The target is a heavy-metal-associated domain-containing protein from Eubacteriales, and the binder is an 87-residue minibinder.

Target sequence: MPKESAYFDVSNLTDKHDLKKIKKELDTFPGVNSVSVNPARHSVAVDFDSSGVSQTQLCSRLEKLGYQVTASRLEEHVM

Starting design, the first baseline: SREELIREAERLRIEAYRVIKSKREEERLINGLARVAEKYNFPIEDKDFLRIHARTLEAFRELLAEMSPEMIRDFIKVFRETIRRYQ

Here is the predicted structure of the unmutated complex.
Amino acid sequence: MPKESAYFDVSNLTDKHDLKKIKKELDTFPGVNSVSVNPARHSVAVDFDSSGVSQTQLCSRLEKLGYQVTASRLEEHVM
Amino acid sequence: SREELIREAERLRIEAYRVIKSKREEERLINGLARVAEKYNFPIEDKDFLRIHARTLEAFRELLAEMSPEMIRDFIKVFRETIRRYQ
């Protein structure tokens, strides 16, 4: 199964209030397994199944919510 | 040295994930790492952070770069216990 993790730098993520909103919004994709939101690090990380969602869709959702994604990368899970 | 501890932690992480065969076994590992993070007041927000950042090589290396040598040693102990338990 193509399990991957996406790591986003999000420059305007500073408020713990946003944590639940971002987790809720990204969890709506069928392939998302877990979401880490860390305001102190200005970062969002997502474990996902690439057959159900893509990094591009995750990034686009963050941008539509008003977050500025300044960098992103993927890593495949170590099997 | 600090660099040697980082290399050992990276090696042991890979080995720990090779011996884990179930979600329950992984959760036990993550709980162990979370207890270490709490001991050192290392901010993770919640266990999802560790779950996602310990699972991949580059994310884990970045995490280790922020840790004291003492915290890295305690992570190593958790990985060694996991390996002993499930190998």

Structures and binding outcomes alike are computed, not measured: each verdict rests on how the interface scores in a predicted structure.

When you have a moment, I would like to know how the variant with glutamate 45 to arginine and glutamate 66 to arginine compares with the baseline in its predicted affinity for the target.

Prediction: it falls far short, so the baseline stays. In the baseline, the binder's Glu45, in a loop, rests against the target's Leu19, and Glu66, in helix 4, forms a salt bridge with the target's Arg41. The variant yields no dependable pose, so its new contacts can't be read. Arg66 would probably set positive charge against positive charge at Arg41, but the two swaps can't be separated.

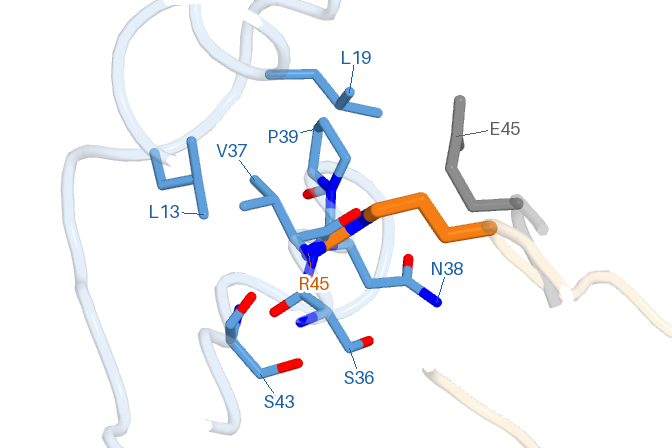
Glutamate 45 to arginine laid onto the baseline's pose, with the old side chain gray, the new one orange, and target residues including Leu19, Ser36 and Val37 blue. Each close-up shows one of several predicted models, with close polar atoms joined by dashes; only those that persist from model to model count as bonds in the text.

So if I introduce phenylalanine 49 to leucine and arginine 51 to lysine, does predicted binding go down?

Prediction: yes, it drops a long way, and neither swap is kept. Both residues sit in helix 3. The binder's Phe49 lies against the target's Arg41, while Arg51 only grazes Asp47. Again the modelled pose is too uncertain to show what replaces these contacts. Lysine keeps arginine's positive charge, whereas leucine gives up an aromatic ring, so the loss at 49 may matter more. That remains a guess, since the swaps come together.

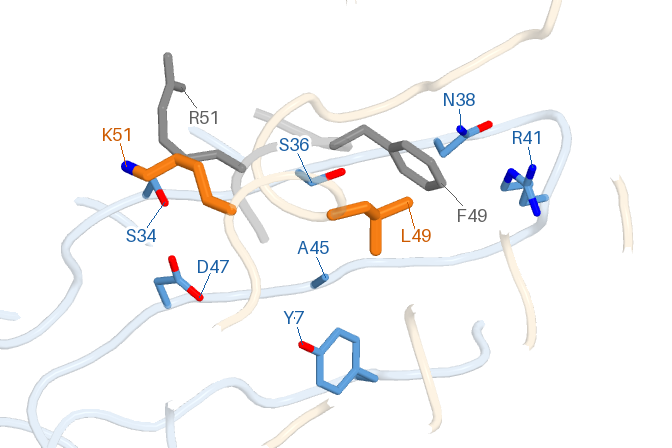
Phenylalanine 49 to leucine and arginine 51 to lysine laid onto the baseline's pose, near the target's Arg41 and Asp47.

Could you be kind and say whether after arginine 55 to histidine the binder is predicted to attach to the target better than before?

Prediction: yes, far better, and His55 joins the baseline. In helix 3, Arg55 forms a salt bridge with the target's Asp47 and touches His77. His55 hydrogen-bonds to Asp47 instead, keeps His77, and adds contact with Met79 and a backbone-to-backbone hydrogen bond with Val78. The binder's Tyr17 also gains contact with Met79, and Thr56 with Tyr7, while Asp48 loses Ser36. Histidine's smaller, aromatic side chain probably suits this crowded spot while staying polar enough for Asp47.

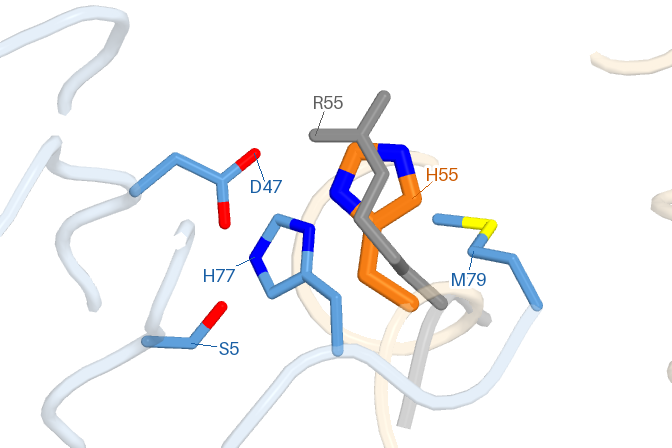
Arginine 55 to histidine, beside the target's Asp47, His77 and Met79.

Explain how alanine 54 to isoleucine changes predicted binding to the target.

Prediction: it erodes binding, by a clear but not drastic margin, and Ala54 stays. This helix 3 residue has no lasting contact with the target before or after the swap. The one recorded change is nearby, where the binder's Glu58 comes close to the target's Glu75, two negative charges together. Isoleucine's extra bulk may disturb the surroundings, but the contacts only hint at a cause.

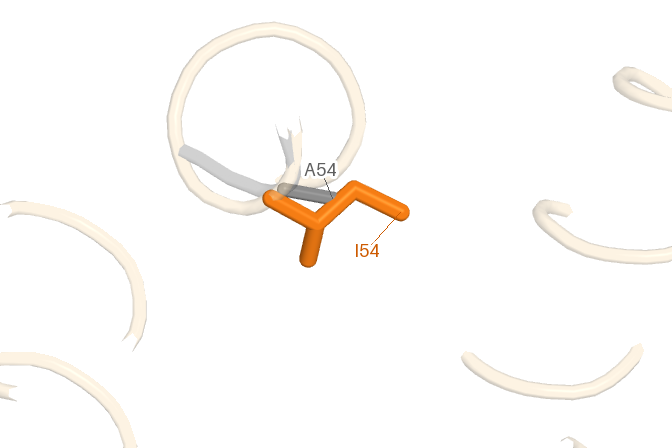
Alanine 54 to isoleucine, with no target residue close enough to be drawn.

Imagine a version of this binder that differs from the baseline only by aspartate 48 to asparagine and alanine 59 to glycine. How would its predicted affinity for the target compare?

Prediction: higher affinity, and both swaps carry forward. In helix 3, Asp48 has a salt bridge with the target's Lys23. Asn48 gives that up, but its side chain hydrogen-bonds to the backbone of Val35 and it rests on Ser36. In helix 4, Gly59 loses Ala59's contact with Tyr7 but keeps the backbone hydrogen bond to Glu75. The binder's Pro43 gains a backbone hydrogen bond to Arg41, and Glu58 no longer touches Glu75. Asparagine's neutral, polar amide plausibly suits the strand's backbone, though the gain belongs to the pair.

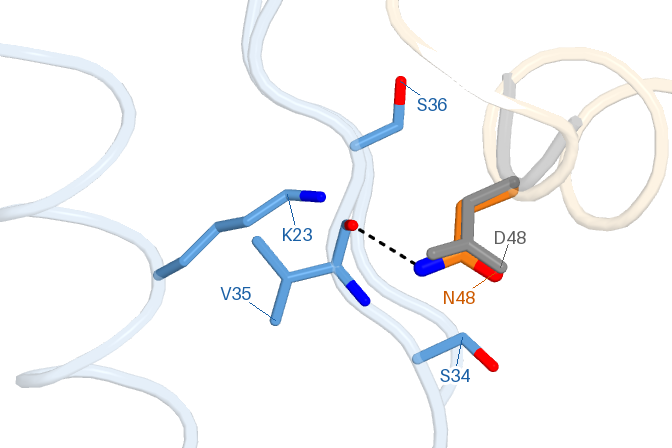
Aspartate 48 to asparagine, near the target's Lys23, Ser34, Val35 and Ser36.

Is predicted binding to the target preserved, improved, or reduced following glutamate 45 to aspartate and threonine 56 to leucine?

Prediction: reduced, and heavily, so the baseline is unchanged. Asp45 trades Glu45's contact with the target's Leu19 for a salt bridge with Lys23 and hydrogen bonds to Ser36 and the backbone of Val37. At the other loop position, Thr56 hydrogen-bonds to Tyr7 and Glu75. Leu56 has neither bond, touching Ser5, Glu75 and His77 instead. The binder's Ile52 also loses Tyr7, and Pro43 its bond to Arg41. Leucine's nonpolar side chain, which can't hydrogen-bond, is a likely part of the trouble, but this pair doesn't prove it.

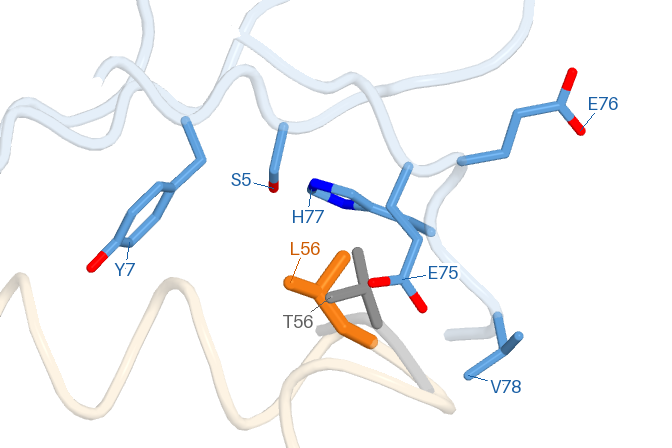
Threonine 56 to leucine, near the target's Ser5, Tyr7, Glu75 and His77.

When you have a moment, I would like to know how the variant with proline 43 to glutamate and asparagine 48 to aspartate compares with the baseline in its predicted affinity for the target.

Prediction: it falls far short, and neither swap is kept. Glu43 keeps the loop's backbone hydrogen bond to the target's Arg41 and even adds a salt bridge there. Asp48, however, loses the side-chain bond to Val35's backbone and makes only slight contact with Lys23 and the strand. Farther off, the binder's Tyr17 loses Met79 and His55 loses its backbone bond with Val78. A charged acid may replace the neutral amide poorly at 48, though the swaps are not tested apart.

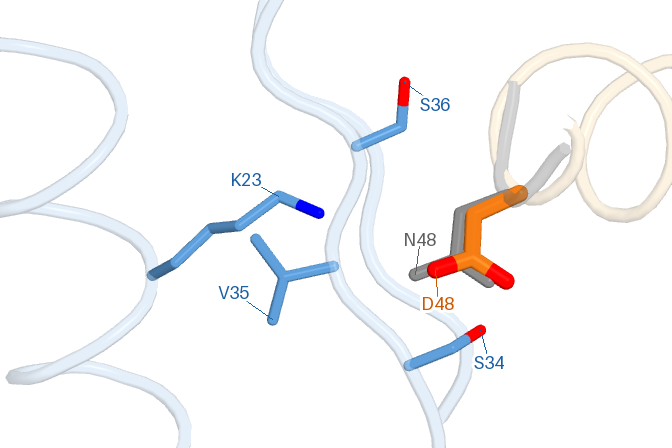
Asparagine 48 to aspartate, near the target's Lys23, Ser34, Val35 and Ser36.

So if I introduce arginine 11 to glutamate and isoleucine 20 to valine, does predicted binding go down?

Prediction: no, it holds about steady, and the baseline stays as it is. Residue 11 lies in helix 1 and residue 20 in a loop, and neither has a lasting contact with the target in either version. Even reversing a charge at 11 changes little here, probably because no partner on the target is near.

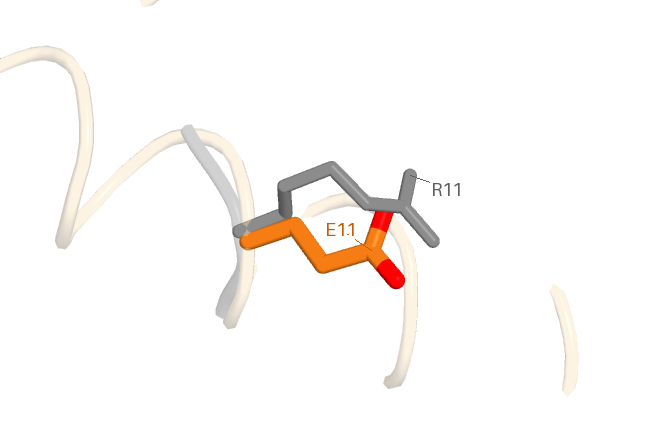
Arginine 11 to glutamate, with no target residue close enough to be drawn.

Could you be kind and say whether after histidine 53 to tyrosine and leucine 57 to proline the binder is predicted to attach to the target better than before?

Prediction: no, it attaches far less well, and both swaps are dropped. In helix 3, Tyr53 keeps His53's contact with the target's Tyr7 and adds Ala45. In helix 4, Leu57's backbone hydrogen bond to Glu75 disappears, leaving Pro57 with only slight contact. The binder's Tyr17, Asn48 and His55 also lose contacts with Met79, Ser36 and Val78. Proline constrains the backbone and often disturbs helices, so it is the likelier culprit, without being isolated.

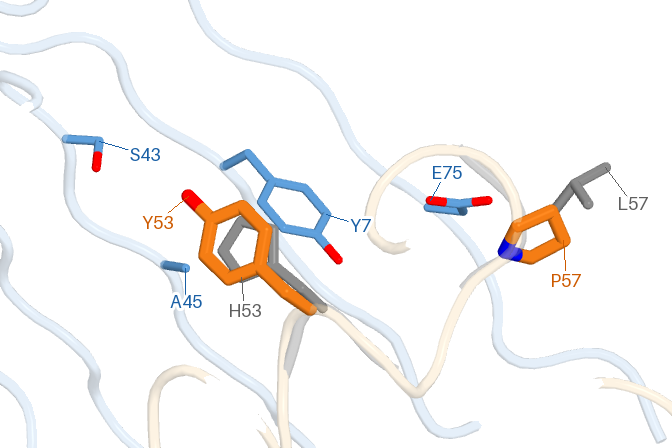
Histidine 53 to tyrosine and leucine 57 to proline, near the target's Tyr7, Ala45 and Glu75.

Explain how proline 43 to alanine and glutamate 58 to phenylalanine change predicted binding to the target.

Prediction: they leave binding about as it is, and the baseline stays. Ala43 keeps the loop's backbone hydrogen bond to the target's Arg41. In helix 4, Phe58 keeps the backbone bond to Glu75, while its side chain touches Glu75 rather than Arg73. Both positions hold their main bonds through the backbone, which may be why new side chains matter little.

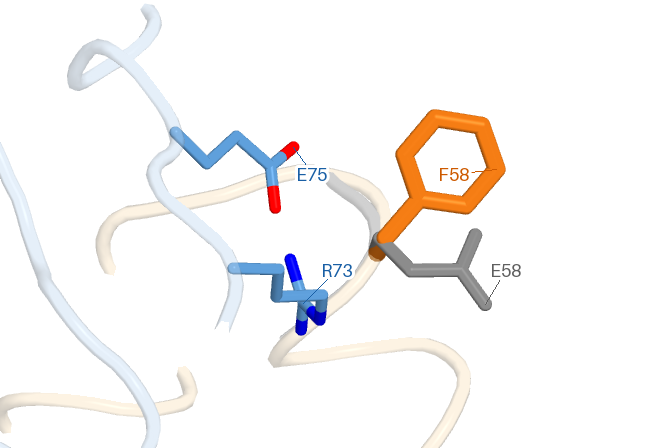
Glutamate 58 to phenylalanine, near the target's Arg73 and Glu75.

Imagine a version of this binder that differs from the baseline only by glutamate 45 to aspartate and histidine 53 to arginine. How would its predicted affinity for the target compare?

Prediction: higher affinity, and both swaps enter the baseline. Asp45 leaves the target's Leu19, and its side chain hydrogen-bonds to Ser36 and the backbone of Val37. Arg53 still rests on Tyr7, as His53 does, and adds a hydrogen bond to Ser43. The binder's Phe49 gains Asn38, while Ile52 loses its backbone bond to Tyr7. Both new side chains find polar partners, a plausible source of the gain, which the two swaps share.

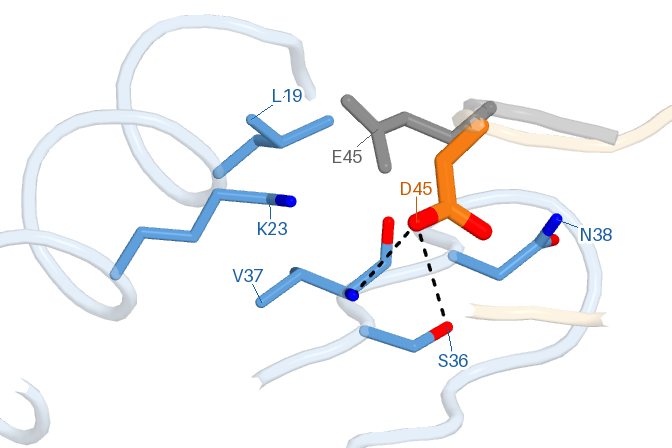
Glutamate 45 to aspartate, near the target's Leu19, Lys23, Ser36 and Val37.

Is predicted binding to the target preserved, improved, or reduced following tyrosine 17 to valine?

Prediction: reduced, plainly though not drastically, so Tyr17 stays. This helix 1 residue rests against the target's Met79, and Val17 still reaches it. Nearby, the binder's Arg13 loses its side-chain hydrogen bond to the backbone of Val78, and Leu57 loses contact with Val78. Valine is smaller and has no ring, so it probably covers less of the target's tail.

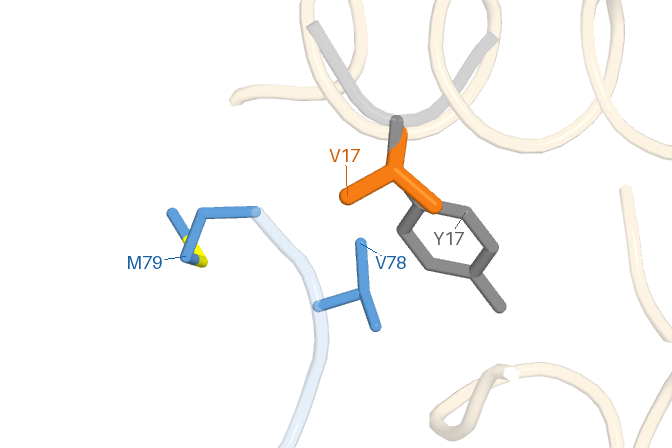
Tyrosine 17 to valine, near the target's Val78 and Met79.

When you have a moment, I would like to know how the variant with aspartate 46 to leucine compares with the baseline in its predicted affinity for the target.

Prediction: it falls far short, and Asp46 is retained. This loop residue forms a salt bridge with the target's Lys23. Leucine has no charge to offer that lysine, which probably accounts for much of the drop. The variant's modelled pose is too unsure to say what Leu46 touches.

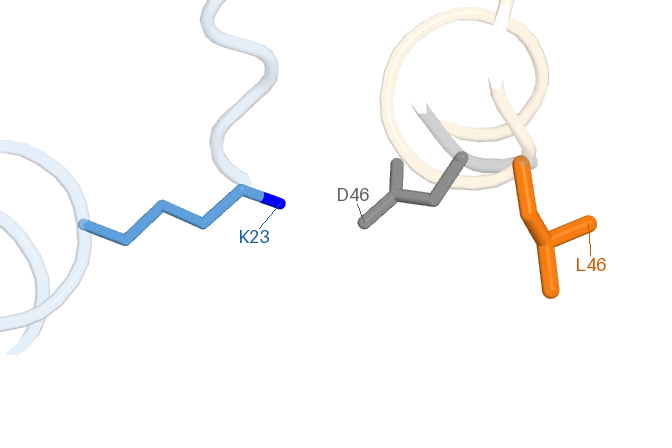
Aspartate 46 to leucine laid onto the baseline's pose, beside the target's Lys23.

So if I introduce arginine 53 to histidine and leucine 57 to arginine, does predicted binding go down?

Prediction: yes, it drops sharply, and the baseline holds. His53 keeps the target's Tyr7 but loses the hydrogen bond to Ser43. Arg57 keeps the backbone bond to Glu75 but loses contact with Val78. The binder's Arg13 and His55 lose their bonds to Val78 too, and His55 leaves Met79, although Ile52 regains its backbone bond to Tyr7. A charged arginine may suit the nonpolar Val78 poorly, but the pair shares the blame.

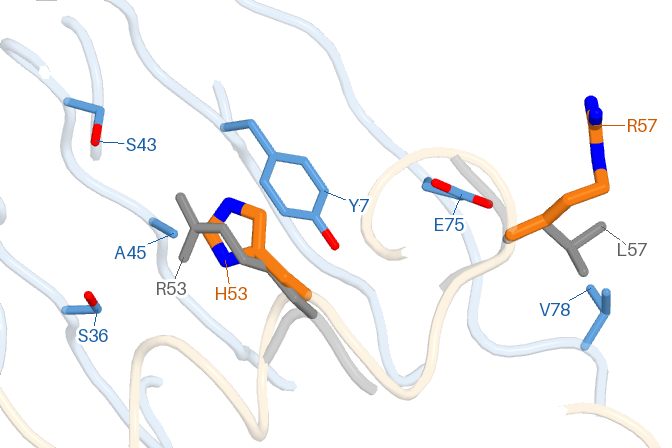
Arginine 53 to histidine and leucine 57 to arginine, near the target's Tyr7, Ser43, Glu75 and Val78.

Could you be kind and say whether after aspartate 46 to glutamate and asparagine 48 to leucine the binder is predicted to attach to the target better than before?

Prediction: no, it attaches far less well, and neither swap is kept. Asp46 holds the target's Lys23 by a salt bridge, and Asn48's side chain hydrogen-bonds to Val35's backbone. No trustworthy pose shows what follows. Glutamate keeps the negative charge on a longer side chain, while leucine can't replace the amide's hydrogen bond, so position 48 is the likelier weak point, though unproven.

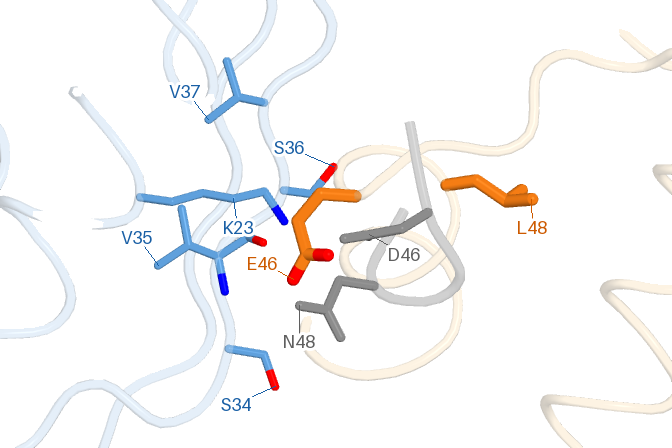
Asparagine 48 to leucine and aspartate 46 to glutamate laid onto the baseline's pose, near the target's Lys23, Val35 and Ser36.

Explain how glutamate 58 to methionine and glycine 59 to serine change predicted binding to the target.

Prediction: they erode binding severely, and the baseline stands. In helix 4, both residues keep their backbone bonds to the target's Glu75. Met58 touches Arg73 rather than Glu75, and Ser59 adds contact with Tyr7 and hydrogen bonds to Arg73 and Glu75. Elsewhere, the binder's Asp45 loses Ser36 and Pro43 loses its bond to Arg41. The local contacts look richer, so they don't explain the drop; the losses in the loop may contribute.

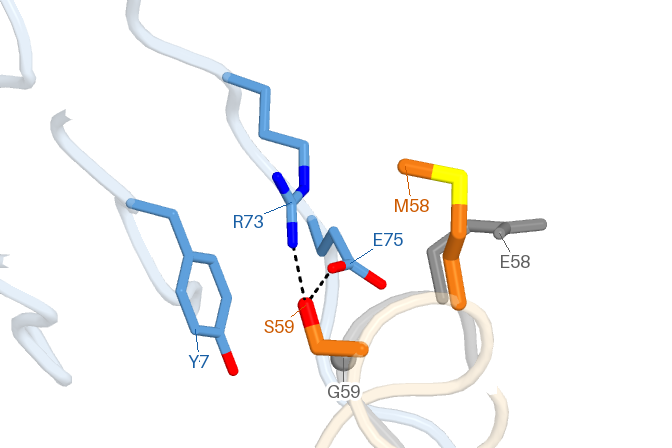
Glycine 59 to serine and glutamate 58 to methionine, near the target's Tyr7, Arg73 and Glu75.

The overall best is the baseline carrying Asp45, Asn48, Arg53, His55 and Gly59, predicted to bind far better than the starting design.

Final design: SREELIREAERLRIEAYRVIKSKREEERLINGLARVAEKYNFPIDDKNFLRIRAHTLEGFRELLAEMSPEMIRDFIKVFRETIRRYQ

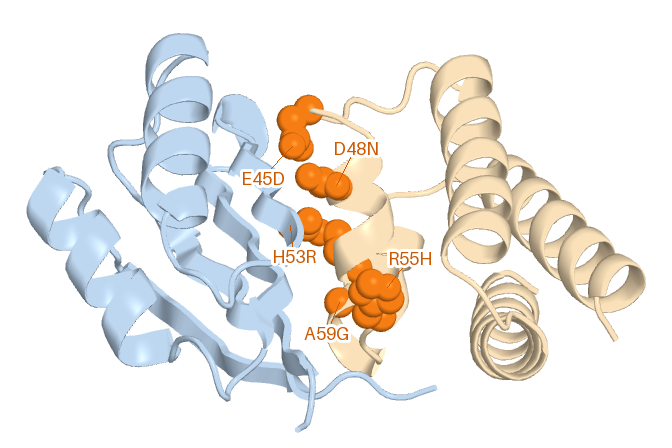
The whole final complex, with the target pale blue, the binder pale orange, and the side chains that differ from the start shown as orange spheres.

What, then, does this target want from a binder?

Prediction: the clearest lessons come from swaps made alone. The predictions favor histidine at 55, beside the target's Asp47, His77 and Met79; a large aromatic at 17, against Met79; an acid at 46, facing Lys23; and a small residue at 54.

Other lessons are less certain, because swaps came in pairs. At 48, a neutral amide that bonds to Val35's backbone is favored, with aspartate and leucine both appearing in losing pairs. At 45, aspartate can reach Ser36 and Val37, but it appears in one losing pair and one winning pair. Arginine at 53 can add Ser43 to the contact with Tyr7. Phenylalanine at 49 and polar threonine at 56 look worth keeping. Ile52 offers a nonpolar side chain to the central strands, but it is never varied.

In helix 4, the backbone bonds to Glu75 deserve protection: proline or arginine at 57, and methionine with serine at 58 and 59, all come with large predicted losses. Acids at 62 and 66 suit Arg73 and Arg41, though 62 is untested. What to avoid, then, is positive charge facing those arginines, nonpolar side chains where Lys23 or a strand's backbone wants a polar partner, and extra bulk at 54.